# A nanobody against a Saprospirales endonuclease domain-containing protein

Target sequence: MTKSEACMWKYLLSRRQMKGYQFRRQRPIGSYIVDFVCLPLKLIIEVDGLTHESEDACRRDKKRDKRLSDMGFTTLRFSSWEVLNKIDDVSIIIGDWITSNALVPPPGPRQRGRS

Starting nanobody: QVQLQESGGGLVAAGGSLRLSCAASGNGFSDYALGWYRQAPGKERELVASIDEDDDTDYADSVKGRFTISRDNAKNTVYLAMASLKPEDTAVYYCAAGQEYVDPVTLEFVLRADYWGQGTQVTVSS

The site on this endonuclease domain-containing protein centred on strands bearing Arg24, Arg25 and Arg27, beside a hydrophobic surface formed by Pro28, Ile29, Val37, Leu39, Met71 and Phe73. The nanobody approached with CDR2 and CDR3. Numbering is sequential along each chain and follows no antibody scheme. All structures and binding effects here were computed, and none was measured experimentally. Each round began from the parent, the best design so far.

## CDR3 across the target strands

Round 1 made E100K+P104E. The binder's Glu100 had formed salt bridges with target Arg24 and Arg27, while Pro104 lay against target Gly30. Predicted affinity fell sharply. Lys100 put a positive charge near Arg24, and Glu104 touched target Gly30 and Met71. Repulsion was a likely cause, though losing the proline may also have mattered.

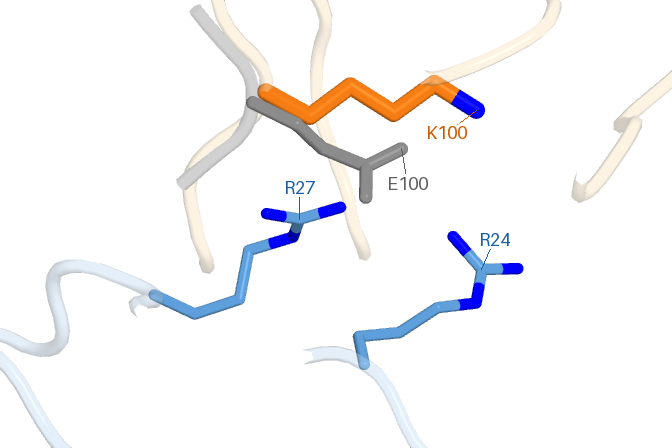
E100K beside target Arg24 and Arg27, with the old side chain gray, the new one orange and target residues blue. Only one of the repeated predictions is pictured each time, with dashes for its possible hydrogen bonds; a bond that most other predictions lack is treated as absent in the text.

Round 2 tried L107M, where the leucine rested on target Lys42 and Phe73. The change was predicted to boost binding and was kept. Methionine had the same partners, so the contacts did not explain the gain; perhaps its flexible chain fitted them more comfortably.

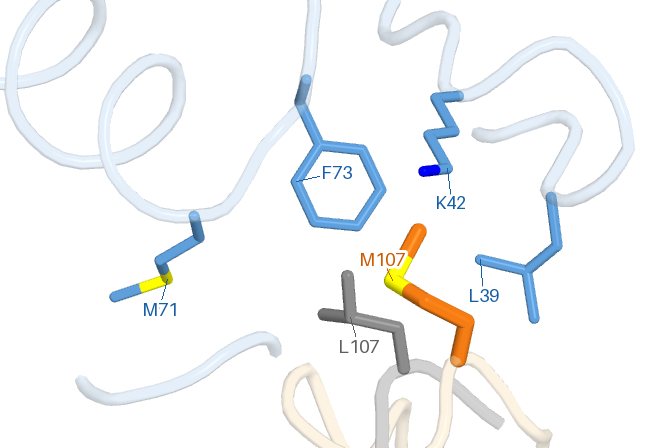
L107M with target Leu39, Lys42, Met71 and Phe73.

In round 3, F109V replaced a ring lying against target Arg24, Arg27, Val37 and Leu39. The variant was a far poorer predicted binder and could not be placed reliably. Valine was probably too short to span that surface.

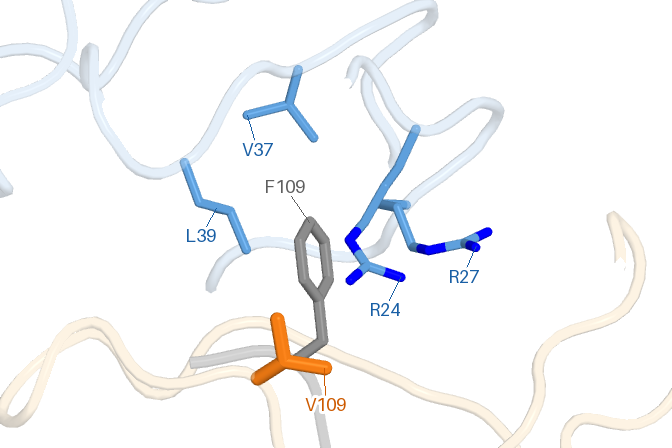
F109V with target Arg24, Arg27, Val37 and Leu39.

Round 4 exchanged the same ring through F109L. Predicted affinity fell, though less steeply. Leucine reached target Arg24 and Leu39 but lost Arg27 and Val37, suggesting that hydrophobicity alone could not replace a broad aromatic face.

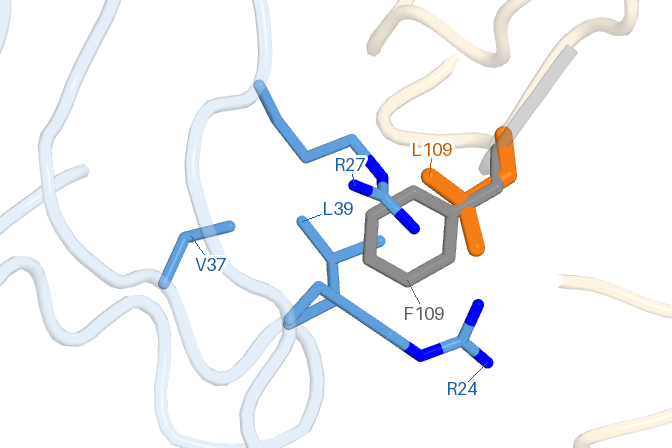
F109L beside target Arg24, Arg27, Val37 and Leu39.

## CDR2 alongside CDR3

Round 5 combined Y59T+P104R. In the parent, Tyr59 made backbone-to-backbone hydrogen bonds with target Arg112 and Arg114, and Pro104 touched target Met71. The pair was far inferior by the score. Thr59 only grazed target Arg112 and Gly113, while Arg104 met Gly30 and Met71. The lost hydrogen bonds, a looser CDR3 or added positive charge could each have contributed.

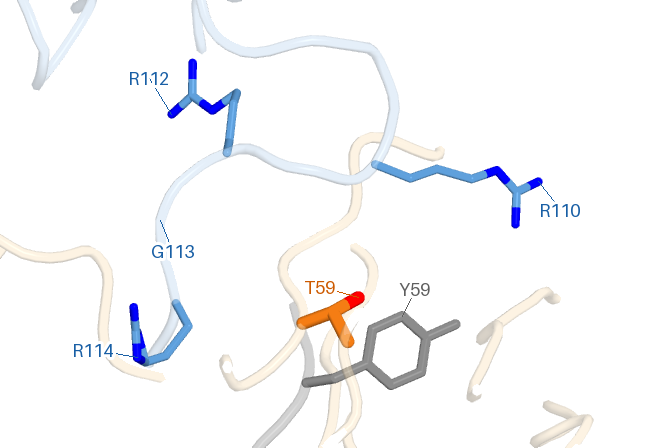
Y59T near target Arg110, Arg112, Gly113 and Arg114.

Round 6 made T57S+F109L, altering a threonine that brushed target Arg112 and the ring over Arg24, Arg27, Val37 and Leu39. This was predicted to diminish binding greatly. The nanobody shifted: Ser57 had no stable partner, Leu109 again kept only Arg24 and Leu39, and Asp54 gained packing against target Arg25. Given round 4, the missing ring probably explained part of the loss.

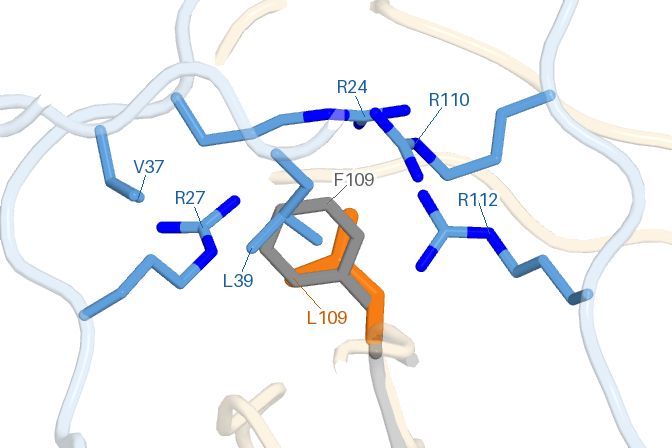
F109L with target Arg24, Arg27, Val37, Leu39 and Arg112.

Round 7 introduced D54I+V102F. The binder's Asp54 had touched target Trp9 and paired with Arg25; its Val102 lay on target Ile29 and Leu39, with a backbone-to-backbone hydrogen bond to Pro28. Predicted affinity dropped steeply, and no dependable complex emerged. A lost salt bridge and crowding by phenylalanine were both plausible causes.

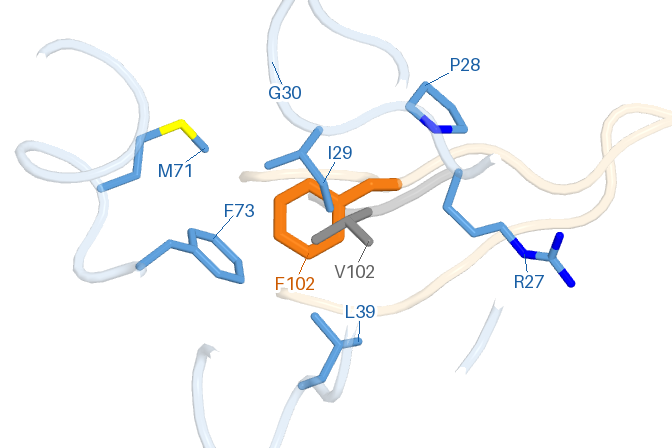
V102F among target Pro28, Ile29, Leu39 and Phe73.

Round 8 paired D55G+F109Y. The binder's Asp55 had no lasting contact, while Phe109 still covered target Arg24, Arg27, Val37 and Leu39. Predicted affinity rose, and this became the parent. Tyr109 lay against Arg24 and Leu39 and hydrogen-bonded to the Leu39 backbone, and the binder's Pro104 gained contact with target Ile29. A ring with a polar anchor may have suited the site, but glycine could also have relaxed CDR2.

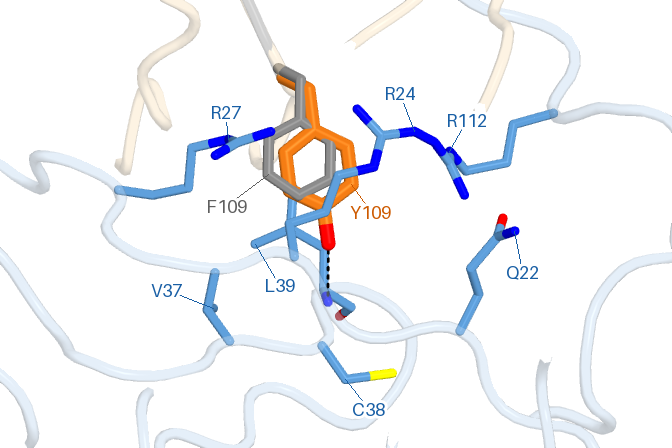
F109Y with target Arg24, Arg27, Val37, Cys38 and Leu39.

## Acidic residues facing the arginines

In round 9, D52Y replaced an aspartate that formed salt bridges with target Arg24 and Arg27. The result was a much poorer predicted binder, with no convincing placement. A bulky neutral ring probably both sacrificed the charge pairing and crowded the arginines.

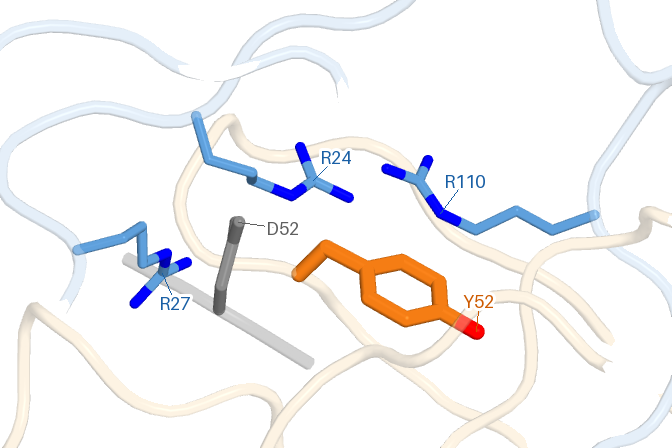
D52Y beside target Arg24, Arg27 and Arg110.

Round 10 made E53D, at a glutamate paired with target Arg27. The variant was inferior by the score. Asp53 retained the salt bridge, so the contacts offered no explanation, although the shorter chain may have made its geometry less favorable.

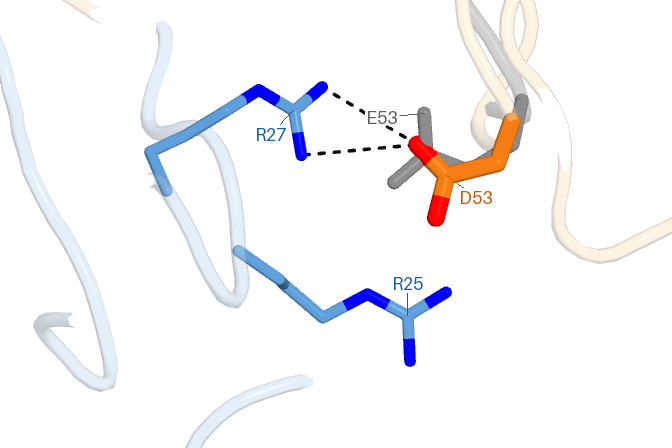
E53D with target Arg25 and Arg27.

Round 11 tested D52S+Y109M. The binder's Asp52 had bridged target Arg24 and Arg27, and its Tyr109 engaged Arg24 and Leu39. The pair was predicted to diminish binding. In a shifted pose, Ser52 scarcely reached the arginines, while Met109 touched both and Leu39 without the hydrogen bond. Other contacts rearranged, with the binder's Asp56 losing its hydrogen bond to target Gln22. Removing either the acid or the ring could have been responsible.

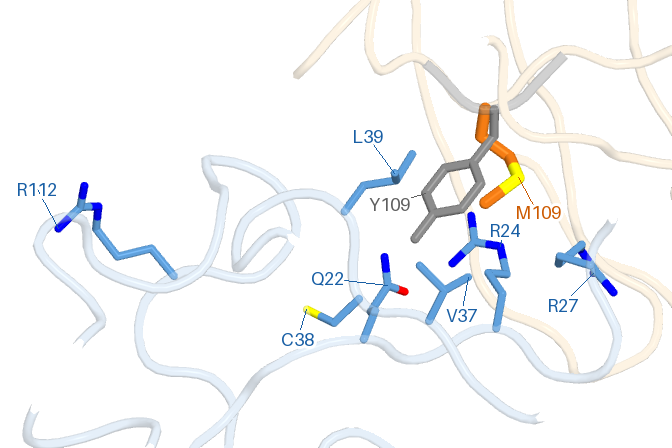
Y109M with target Gln22, Arg24, Arg27 and Leu39.

Round 12 brought D56L+E100S. The binder's Asp56 had hydrogen-bonded to target Gln22 and paired with Arg24, while Glu100 formed salt bridges with Arg24 and Arg27. The variant was superior by the score and became the parent. Leu56 packed against Gln22 and Arg24, and Ser100 touched and hydrogen-bonded to Arg27, although the binder's Asp52 lost its bridge to Arg24. Arginine offers an aliphatic stem as well as a charge, so packing and neutral hydrogen bonding may have compensated. Neither change was tested alone.

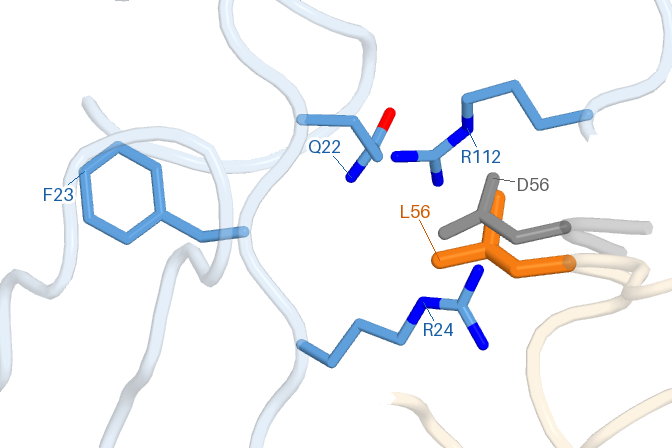
D56L beside target Gln22, Phe23, Arg24 and Arg112.

Round 13 made D54G+Y59L. The binder's Asp54 had engaged target Trp9 and Arg25, and its Tyr59 lightly touched Arg112, Gly113 and Arg114. Predicted affinity fell a long way. Neither new residue held a stable contact, and Tyr109 lost its hydrogen bond to target Leu39. The missing Arg25 salt bridge was a likely contributor, but could not be separated from the loss of Tyr59.

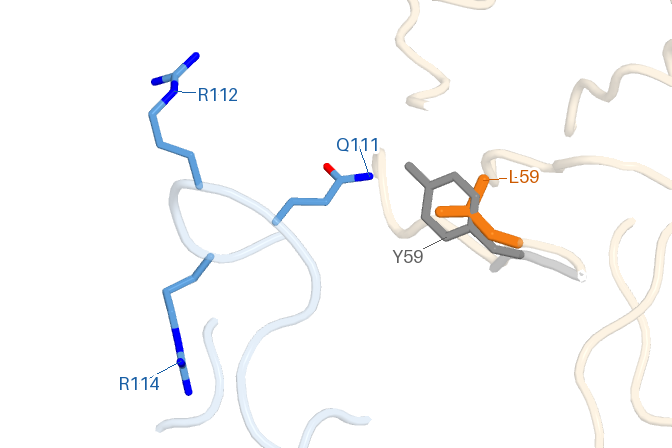
Y59L near target Gln111, Arg112 and Arg114.

## CDR3 at target Pro28 and Ile29

Round 14 combined V102I+E108K. The binder's Val102 had bonded to the target Pro28 backbone and rested on Ile29 and Leu39, while Glu108 grazed target Leu39 and Ser115. This was a poorer predicted binder. Ile102 kept valine's contacts and added target Val37, Lys108 brushed Leu39, and Asp52 regained its bridge to target Arg24. Those contacts did not account for the loss; tight packing or more positive charge near a basic target might have.

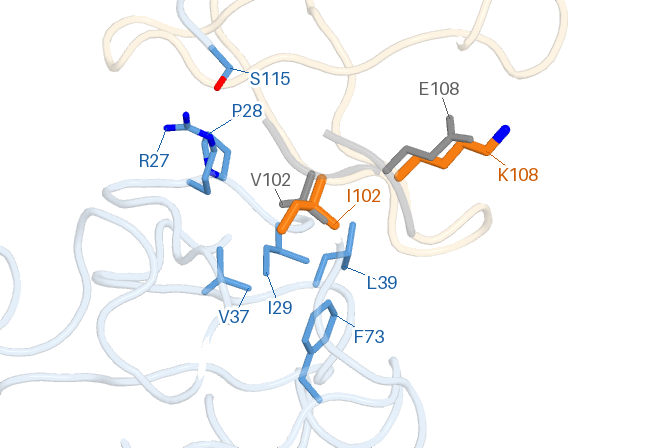
V102I+E108K with target Pro28, Ile29, Val37, Leu39 and Ser115.

Round 15 applied V102W to that same valine against target Pro28, Ile29 and Leu39. The change was predicted to diminish binding severely, and no reliable pose was found. Together with the phenylalanine and isoleucine variants, this suggested little spare room beside the backbone hydrogen bond.

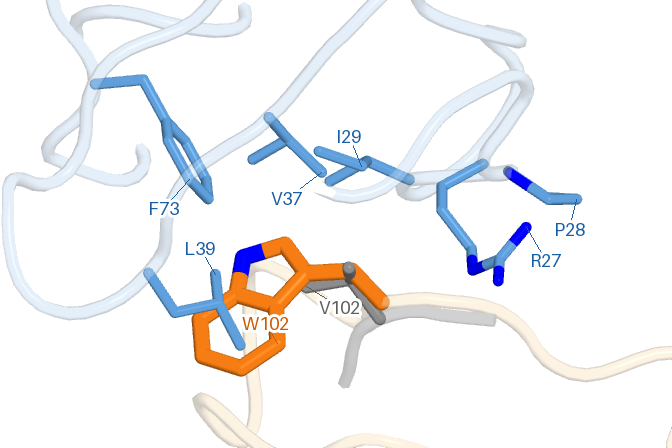
V102W laid onto the parent's pose, with target Pro28, Ile29, Val37 and Leu39.

## The whole interface

The best design came from round 12 and carried D55G+D56L+E100S+L107M+F109Y. It was far superior to the start by the score, with a confidently modelled interface.

Final nanobody: QVQLQESGGGLVAAGGSLRLSCAASGNGFSDYALGWYRQAPGKERELVASIDEDGLTDYADSVKGRFTISRDNAKNTVYLAMASLKPEDTAVYYCAAGQSYVDPVTMEYVLRADYWGQGTQVTVSS

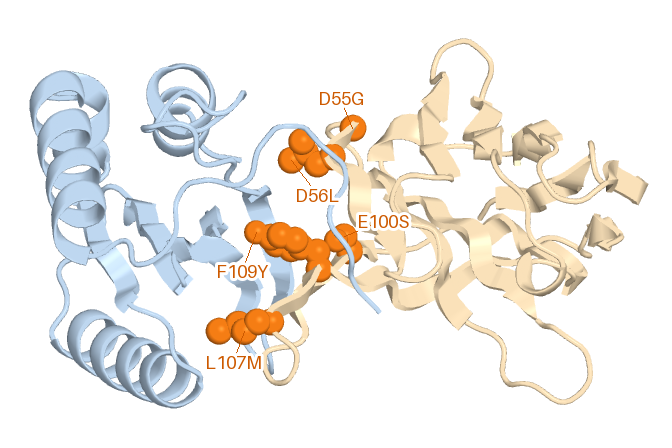
The final complex, with the target pale blue, the binder pale orange and side chains that differ from the start as orange spheres.

In CDR3, the predictions favored compact Val102 against target Pro28, Ile29 and Leu39, flexible Met107 over target Lys42 and Phe73, and an aromatic ring at 109, where tyrosine could also bond to the Leu39 backbone. In CDR2, they favored Asp52 and Glu53 facing target Arg27. Keeping Asp54 opposite target Arg25, along with the binder's Tyr59 and Pro104, also looked sensible, though these were changed only in pairs.

The arginines did not need an acid at every neighboring position, since leucine at binder position 56 and serine at 100 were favored together. The predictions argued against bulk at 52 or 102, a shorter acid at 53 and aliphatic replacements at 109. On evidence from paired changes only, they also disfavored new positive charges in CDR3.